The starting design is a nanobody (VHH) modelled against a DUF5004 domain-containing protein from a Saprospiraceae bacterium.

Target sequence: MLLSCEDDISIPDGALQEQIVDLQGSWKVQQVILNGQDVTPLFDFGDIKLTLQMDQGPSDFQIETGDAPFPILTSGTWKYDDPVYPQSISFLSAQNERSVLLAEAPISGNTTFKISFSLGCEDNTYTYIFEKE

Starting nanobody: QVQLVETGGGSVQAGDSLTLSCAASERLTSNYEMGWYRQVPGKEREPVAALLLFGDITNYADSVEGRFTISRDNAKNTMYLRMSSLKPEDTAVYYCAAASFASPGGEYDYWGQGTQVTVSS

Structure prediction before any mutation:
Amino acid sequence: MLLSCEDDISIPDGALQEQIVDLQGSWKVQQVILNGQDVTPLFDFGDIKLTLQMDQGPSDFQIETGDAPFPILTSGTWKYDDPVYPQSISFLSAQNERSVLLAEAPISGNTTFKISFSLGCEDNTYTYIFEKE
Amino acid sequence: QVQLVETGGGSVQAGDSLTLSCAASERLTSNYEMGWYRQVPGKEREPVAALLLFGDITNYADSVEGRFTISRDNAKNTMYLRMSSLKPEDTAVYYCAAASFASPGGEYDYWGQGTQVTVSS
């Protein structure tokens, strides 16, 4: 029975569905913060370019890092944990999956978004701030 | 694969100083976050100090701040924990650990086998 899909009732776009977050674009790192300290001058973080594609939802990503440190080094596909209210993004390359937090709720049309993650200790937070090219 | 070996543990009196060393089998550059943990038998391993990746930024547990200093010597591929004003409650097995950027977040990838520190009152 398909009644769990009550959304067969036609609902205008804009009423409920415009909340799918659209991060399509080419993104360049503008700033890197470690535990509240701006560490951007320590590396050429602007060499990090993240291209996110959307095809009826998240699809492919491409990553270029130069020599700057970043936890995802290989291109692949990406997904939200929840495409309407995302709190994290997963990057899938070959057989690896790496998830990072969205440090602030992203809004479609914004020119920035932020990811955060920890390495060895959960109390130590690395935040990368991307700006749309 | 990175191997970590702690040395410098031993028995000392309260108020003494002791320096632990953590030697690594590979160069530990700015690509590794490093840390010291300690464990009392029957309790969970707890963080003591960390060297964060960028700019040698340090972080300490409240119980050791002002008494312990973490540092590293990249030429010798070694991390140190200088412990001063030692207290009996600092008695534990001390472990060094390392995590690279290629790792899942929130967990250290490499651990040493530990070195015992015993502080008598």
């Amino acid at each position: 029975m398909l009644l769990s899909c009550e959304d067969d009732i036609s609902i205008p776009d804009g009423a409920l569905q415009e909340q799918i977050v659209d991060l399509q674009g080419s993104w360049k790192v503008q700033q890197v913060i470690l535990n509240g300290q701006d560490v951007t001058p320590l590396f050429d973080f602007g060499d990090i370019k993240l291209t996110l594609q959307m095809d009826q939802g998240p699809s492919d990503f491409q990553i270029e890092t130069g020599d700057a440190p970043f936890p995802i080094l290989t291109s692949g596909t990406w997904k939200y944990d929840d495409p309407v209210y995302p709190q994290s993004i997963s990057f899938l390359s070959a057989q690896n999956e790496r998830s990072v937090l969205l440090a602030e709720a992203p809004i479609s049309g914004n020119t920035t978004f932020k990811i955060s993650f920890s390495l060895g200790c959960e109390d130590n937070t690395y935040t990368y701030i991307f700006e749309k090219e | 694969q990175v191997q970590l070996v702690e040395t410098g543990g031993g028995s000392v009196q309260a108020g003494d100083s002791l320096t632990l060393s953590c030697a690594a089998s590979e160069r530990l550059t700015s690509n590794y976050e490093m840390g010291w943990y300690r464990q009392v038998p029957g309790k969970e391993r707890e963080p003591v100090a960390a060297l964060l990746l960028f700019g040698d930024i340090t972080n300490y547990a409240d119980s050791v701040e002002g008494r312990f200093t973490i540092s590293r010597d990249n030429a010798k591929n070694t991390m140190y924990l200088r412990m001063s004003s030692l207290k009996p409650e600092d008695t534990a097995v001390y472990y060094c650990a390392a995590a690279s950027f290629a790792s899942p977040g929130g967990e250290y990838d490499y651990w040493g086998q530990g070195t015992q520190v015993t502080v008598s009152s």

Residues are numbered sequentially along each chain, not by an antibody scheme. Every verdict on binding comes from a computed assessment of a modelled interface, so neither structures nor outcomes are measured.

All three CDRs touch the target. In CDR1, Glu33 hydrogen bonds to target Tyr126 and the backbone of Gly120 and Cys121. In CDR2, Phe54 lies on a hydrophobic patch that includes target Leu34, Val39 and Phe43. In CDR3, Phe101 rests against target Pro69, Phe70, Phe117 and Leu119, while binder Gly106 and Glu107 pair with the target's backbone around Leu119. Each trial modifies the best design so far, called the baseline.

## Trial 1: L53I, N59H, S100D and G105D

Binder Leu53 leans on target Tyr126 and bonds to it through its own backbone, and binder Asn59 hydrogen bonds to target Asn124. Ser100 and Gly105 in CDR3 only graze the target around Leu119. With all four swapped, the design is a poorer predicted binder and is dropped. The complex cannot be modelled reliably, so the contacts offer no explanation.

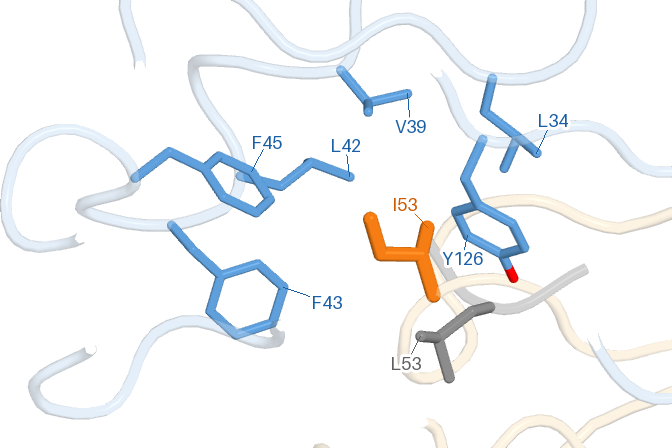
L53I, with the old side chain gray, the new one orange and target residues, including Val39, Phe43 and Tyr126, blue. Throughout, dashed lines are the polar contacts of just the one model drawn; only those that persist from model to model count as bonds in the text.

## Trial 2: A99I

Ala99 in CDR3 touches target Leu119. Enlarging it to isoleucine is predicted to strengthen binding, and the swap joins the baseline. Ile99 keeps that contact and also reaches target Gly120, probably filling space that alanine leaves empty. CDR2 adjusts too: Leu53 gives up its backbone hydrogen bond and settles against target Leu34, Val39 and Phe43.

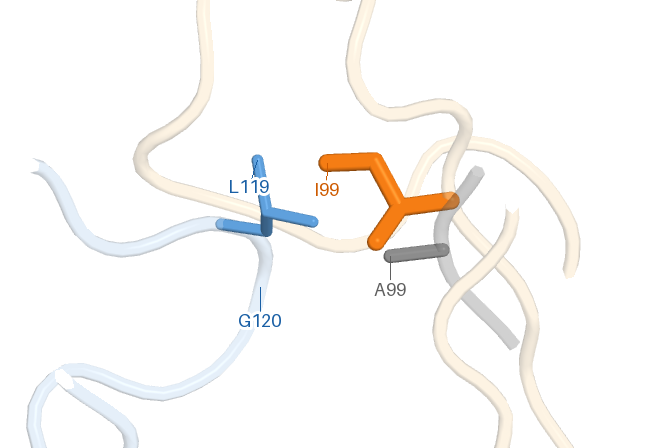
A99I beside target Leu119 and Gly120.

## Trial 3: N59Q

This swap adds a methylene to Asn59, the CDR2 residue that hydrogen bonds to target Asn124. It is predicted to be deleterious, so asparagine stays. Gln59 still makes the bond, and the only loss is between binder Ile57 and target Val39. The contacts do little to explain the result.

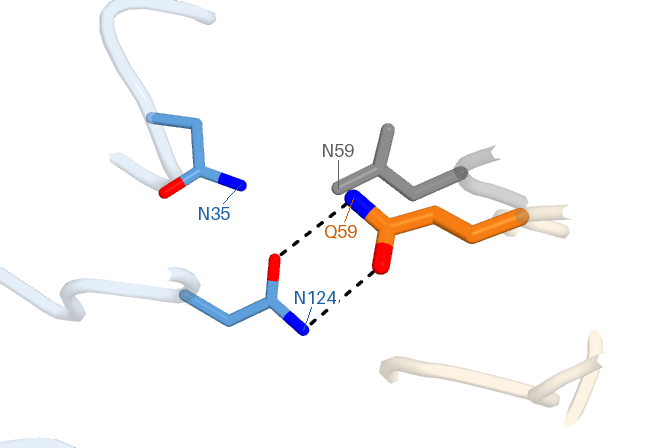
N59Q with target Asn35 and Asn124.

## Trial 4: D56H

Asp56 in CDR2 sits against target Leu42. Histidine here gives a far better predicted binder, which becomes the baseline. His56 touches both Leu42 and Phe43 of the target, and a largely neutral ring plausibly suits these hydrophobic residues better than a carboxylate, which is costly to strip of water. Elsewhere, binder Ser30 gains a hydrogen bond to the backbone of target Asp67, while CDR3 loses backbone bonds to target Arg98 and Leu119.

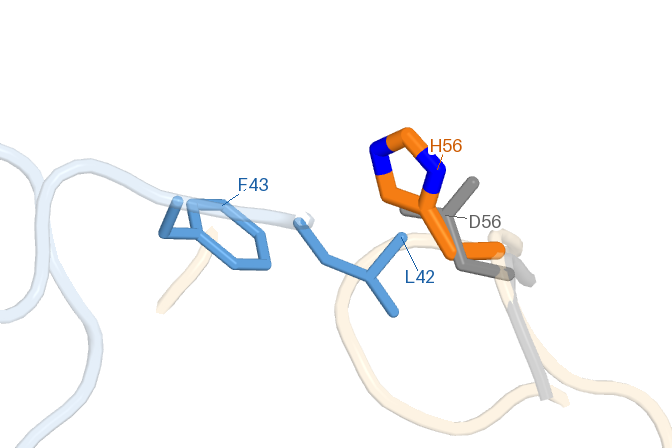
D56H next to target Leu42 and Phe43.

## Trial 5: L52Y

Leu52 in CDR2 contacts target Leu34 and Asn124. Tyrosine is predicted to be neutral and is not kept. It meets the same partners, which suggests there is room for a ring but little to gain from one.

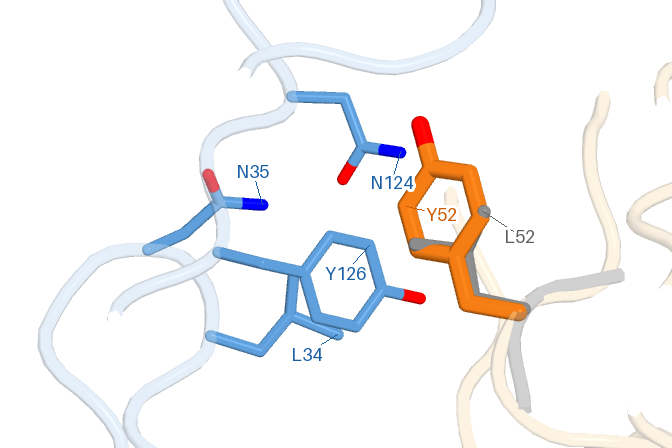
L52Y among target Leu34, Asn35, Asn124 and Tyr126.

## Trial 6: L52Q, F54L, I57L and P104F

In CDR2, Leu52 contacts target Leu34 and Asn124, Phe54 by now only brushes target Phe43, and Ile57 lies on target Leu34 and Leu42. Pro104 in CDR3 skims target Glu97 and Arg98. Together the four swaps are predicted to be beneficial, and all are carried forward.

Gln52 still touches target Leu34 and adds a hydrogen bond to Asn124. Leu54 sits properly against target Phe43, Leu57 meets target Gln37 and Leu42, and Phe104 lies against target Arg98. Binder Glu33 switches its hydrogen bond from target Tyr126 to Asn124. Both the amide pairing and the closer packing may help, but no single swap can take the credit.

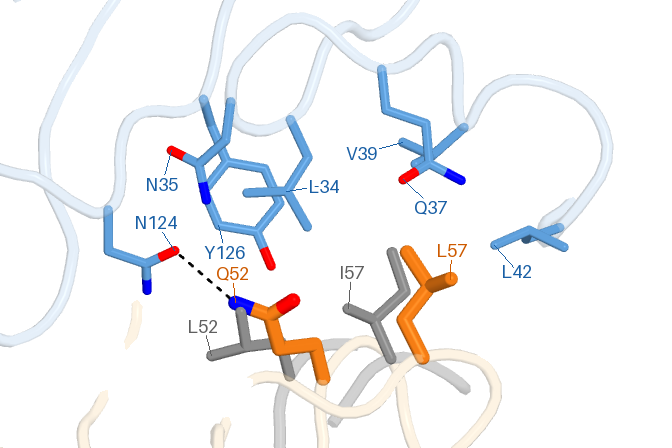
I57L and L52Q with target residues including Leu34, Gln37, Leu42 and Asn124.

## Trial 7: S103K

Ser103 in CDR3 uses its backbone to hydrogen bond to target Arg98. Lysine is predicted to weaken binding sharply, so the baseline stands. Lys103 puts a positive charge near that arginine and the hydrogen bond is gone, making repulsion the likely cause.

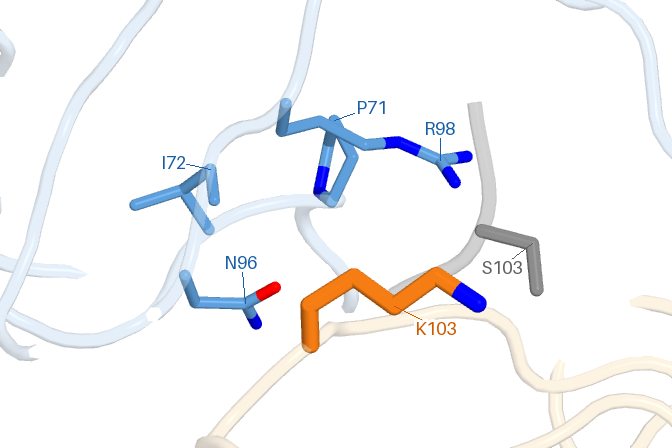
S103K, with the old binder laid onto the new pose, near target Pro71, Ile72, Asn96 and Arg98.

## Trial 8: A50M and F101M

Ala50 in CDR2 has no consistent contact with the target. Phe101 in CDR3 sits among target Pro69, Phe70, Phe117, Leu119 and Tyr126, with its backbone bonded to Arg98. The double swap is a better predicted binder and takes over as the baseline.

Met101 trades target Leu119 for Pro71 and keeps the rest, while binder Glu33 regains its bond to target Tyr126. A flexible hydrophobic chain may fit this site better than a rigid ring. Met50 still has no lasting target contact, but an indirect contribution cannot be excluded.

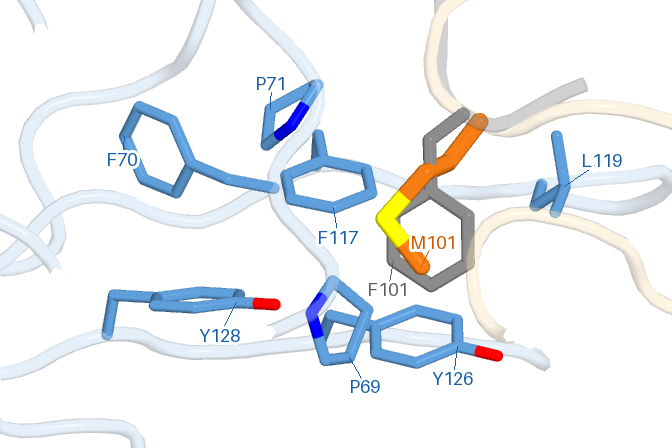
F101M among target residues including Pro69, Phe70, Pro71, Phe117 and Tyr126.

## Trial 9: N59H

Binder Asn59 now only grazes target Asn35 and Asn124. Histidine leaves predicted binding about the same and is not adopted. His59 rests on target Asn124, but binder Asp62 ends up near the like-charged target Asp123, so a small gain and a small cost may cancel.

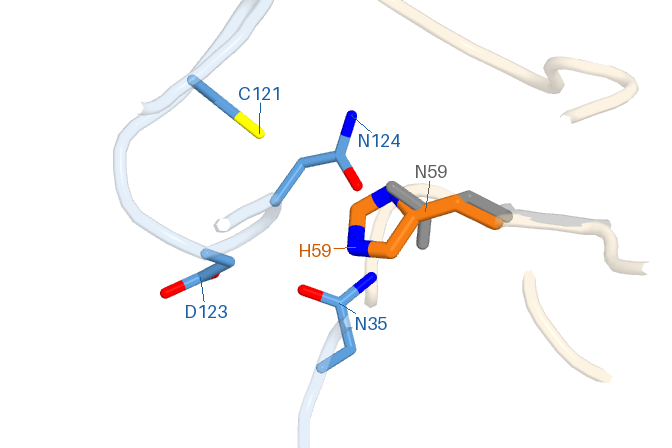
N59H with target Asn35, Cys121, Asp123 and Asn124.

## Trial 10: A102Y

Ala102 in CDR3 nestles against target Pro71 and Leu73. Tyrosine makes a far poorer predicted binder and is discarded. Tyr102 keeps both partners and even adds a backbone hydrogen bond to target Arg98, so the contacts do not explain the drop. One possibility is that the ring is too bulky to fit without strain.

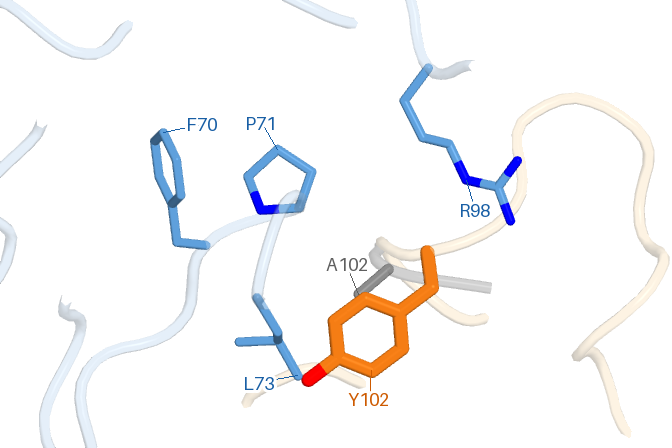
A102Y beside target Phe70, Pro71, Leu73 and Arg98.

## Trial 11: N31M

Asn31 in CDR1 hydrogen bonds to the backbone of target Phe70. The swap to methionine is predicted to be strongly deleterious, and asparagine remains. Met31 finds no stable partner and the pose shifts, bringing binder Tyr32 onto target Pro69, Phe70 and Phe117. The amide's bond, which methionine cannot reproduce, probably helps hold the nanobody in place.

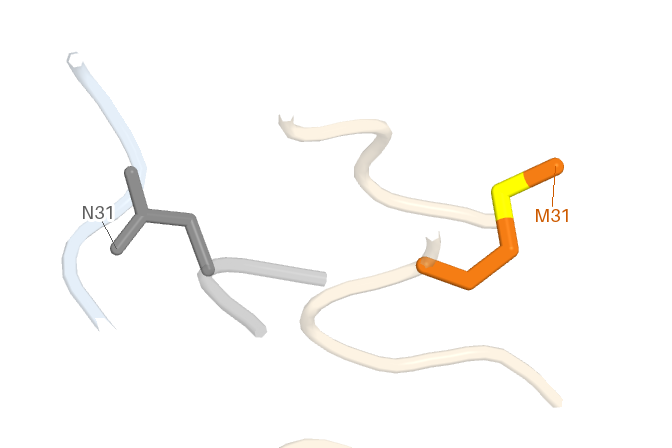
N31M, with the old binder laid onto the new pose and no target residue close enough to draw.

## Trial 12: L54P

Leu54 in CDR2 presses against target Phe43. With proline, predicted binding is much weaker, so leucine stays. Pro54 has no steady hold on the target, and binder Leu57 loses target Gln37 and Val39. Proline has less reach and restricts the backbone, so it likely both removes a contact and distorts the loop.

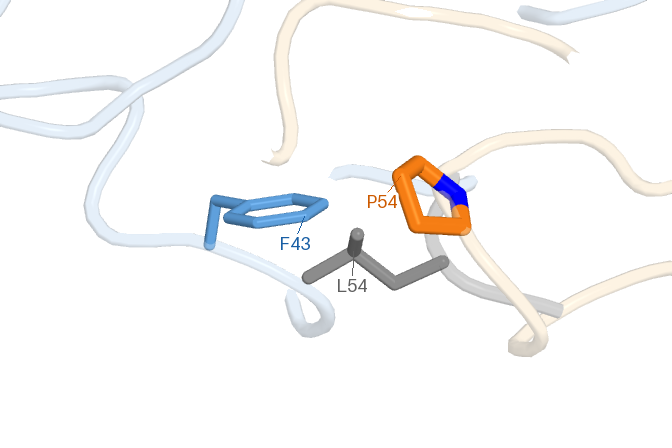
L54P with target Phe43.

## Trial 13: N59L and I99S

Binder Asn59 is only just in reach of target Asn35 and Asn124, while binder Ile99 rests on target Leu119. This pair of swaps yields a far poorer predicted binder, and neither is kept. Leu59 merely brushes target Asn35, and Ser99 hardly reaches Leu119. Lost hydrophobic packing at position 99 would agree with trial 2, though the two effects are not separated here.

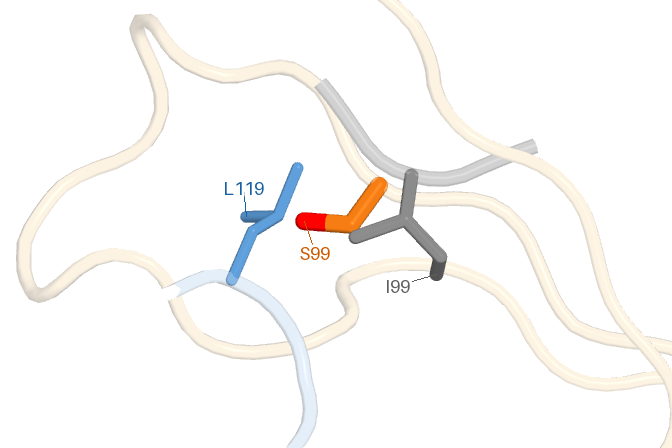
I99S beside target Leu119.

## Trial 14: H56Y

His56 in CDR2 lies on target Leu42. Swapping it for tyrosine is predicted to be neutral, and the baseline is unchanged. Tyr56 covers the same leucine, which suggests that the gain in trial 4 comes from having a ring or losing the charge, and is not specific to histidine.

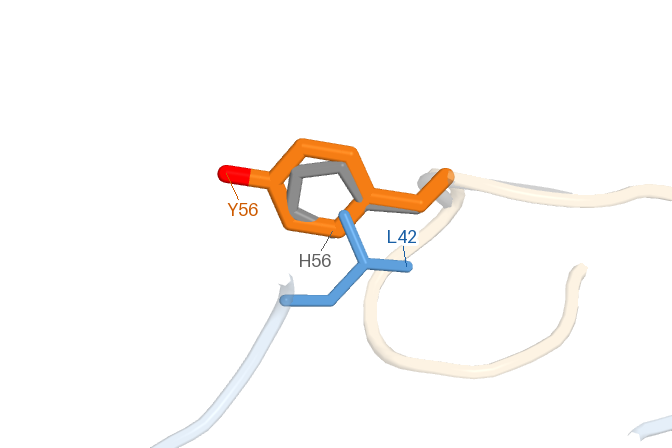
H56Y next to target Leu42.

## Trial 15: E33L

Glu33 in CDR1 touches target Leu119 and Tyr126 and hydrogen bonds to Asn124 and Tyr126. Leucine is predicted to weaken binding greatly and is rejected. Leu33 contacts target Leu119 and Asn124 but makes neither bond, and binder Leu53 comes away from target Leu34, Val39 and Phe43. The glutamate appears to be a polar anchor that also helps seat CDR2.

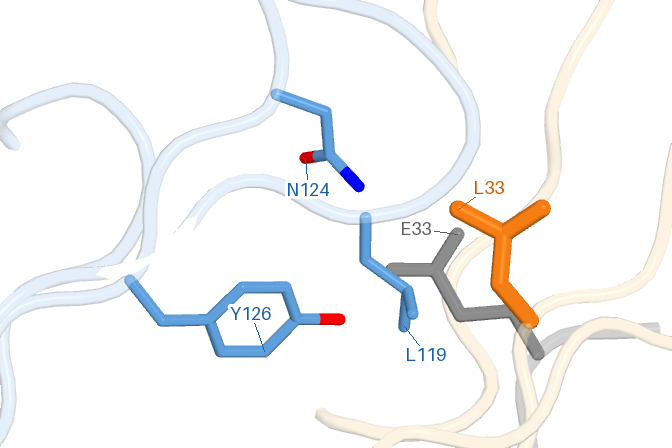
E33L with target Leu119, Asn124 and Tyr126.

## Trial 16: S30G

Ser30 in CDR1 touches target Phe43 and Pro69. The glycine version is about as good a predicted binder, so serine is retained. Gly30 scarcely reaches either residue, while binder Phe104 picks up target Arg98. The serine's contacts seem to be minor or easily offset.

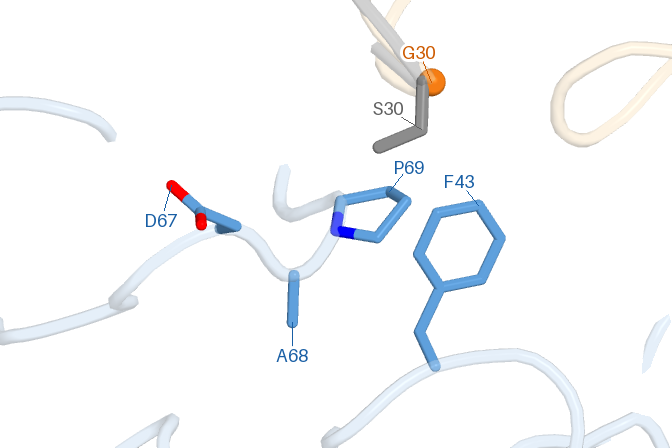
S30G near target Phe43, Asp67, Ala68 and Pro69.

## Trial 17: L54V

This swap shortens binder Leu54, which rests on target Phe43. It is predicted to be deleterious and is not carried forward. Val54 still reaches Phe43, but binder Leu57 loses target Leu34. The shorter, beta-branched side chain may seat the loop less well, a milder form of what proline seems to do.

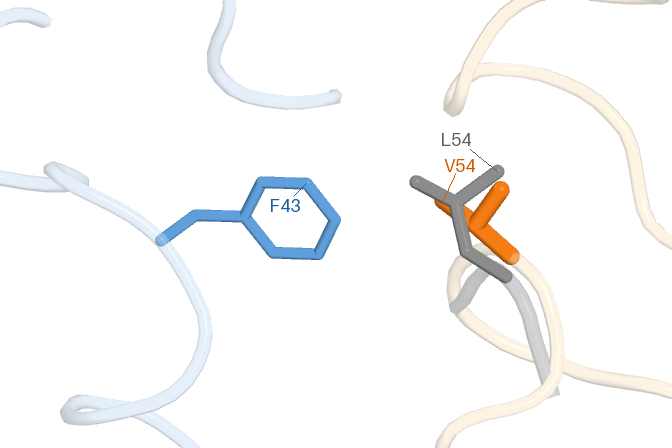
L54V with target Phe43.

## What the predictions favor

The best design is the one from trial 8, a far better predicted binder than the start, with a confidently modelled interface. It carries A50M, L52Q, F54L, D56H, I57L, A99I, F101M and P104F.

Final nanobody: QVQLVETGGGSVQAGDSLTLSCAASERLTSNYEMGWYRQVPGKEREPVAMLQLLGHLTNYADSVEGRFTISRDNAKNTMYLRMSSLKPEDTAVYYCAAISMASFGGEYDYWGQGTQVTVSS

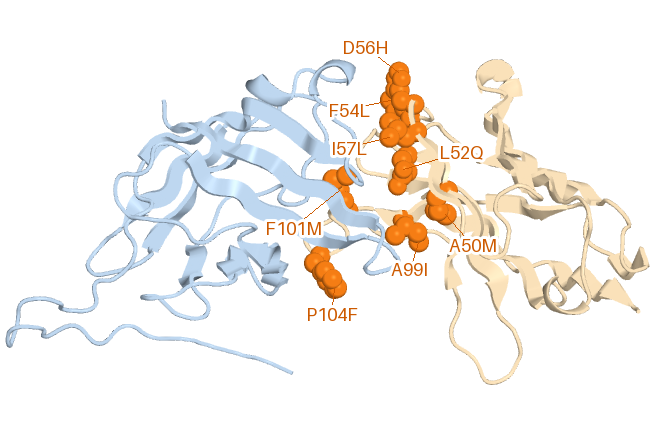
The final complex, with the target pale blue, the binder pale orange and side chains that differ from the start as orange spheres.

The predictions favor covering two hydrophobic areas. On the target's Leu34, Val39, Leu42 and Phe43 patch, the binder places leucines at 53, 54 and 57 and an uncharged ring at 56, where histidine and tyrosine do about equally well. Around target Pro69 to Leu73, Phe117 and Leu119, the binder does best with isoleucine at 99, methionine at 101 (tested only alongside A50M) and a small residue such as alanine at 102.

Polar anchors appear to matter as well. These are binder Asn31 bonding to the target's Phe70 backbone, and binder Glu33 bonding to target Asn124 and Tyr126, with possible help from binder Gln52. The binder tolerates glycine at 30 and histidine at 59. The predictions argue against hydrophobic replacements at 31 or 33, proline or valine at 54, aspartate at 56, glutamine at 59, a small side chain at 99, a bulky ring at 102, and a positive charge at 103 beside target Arg98.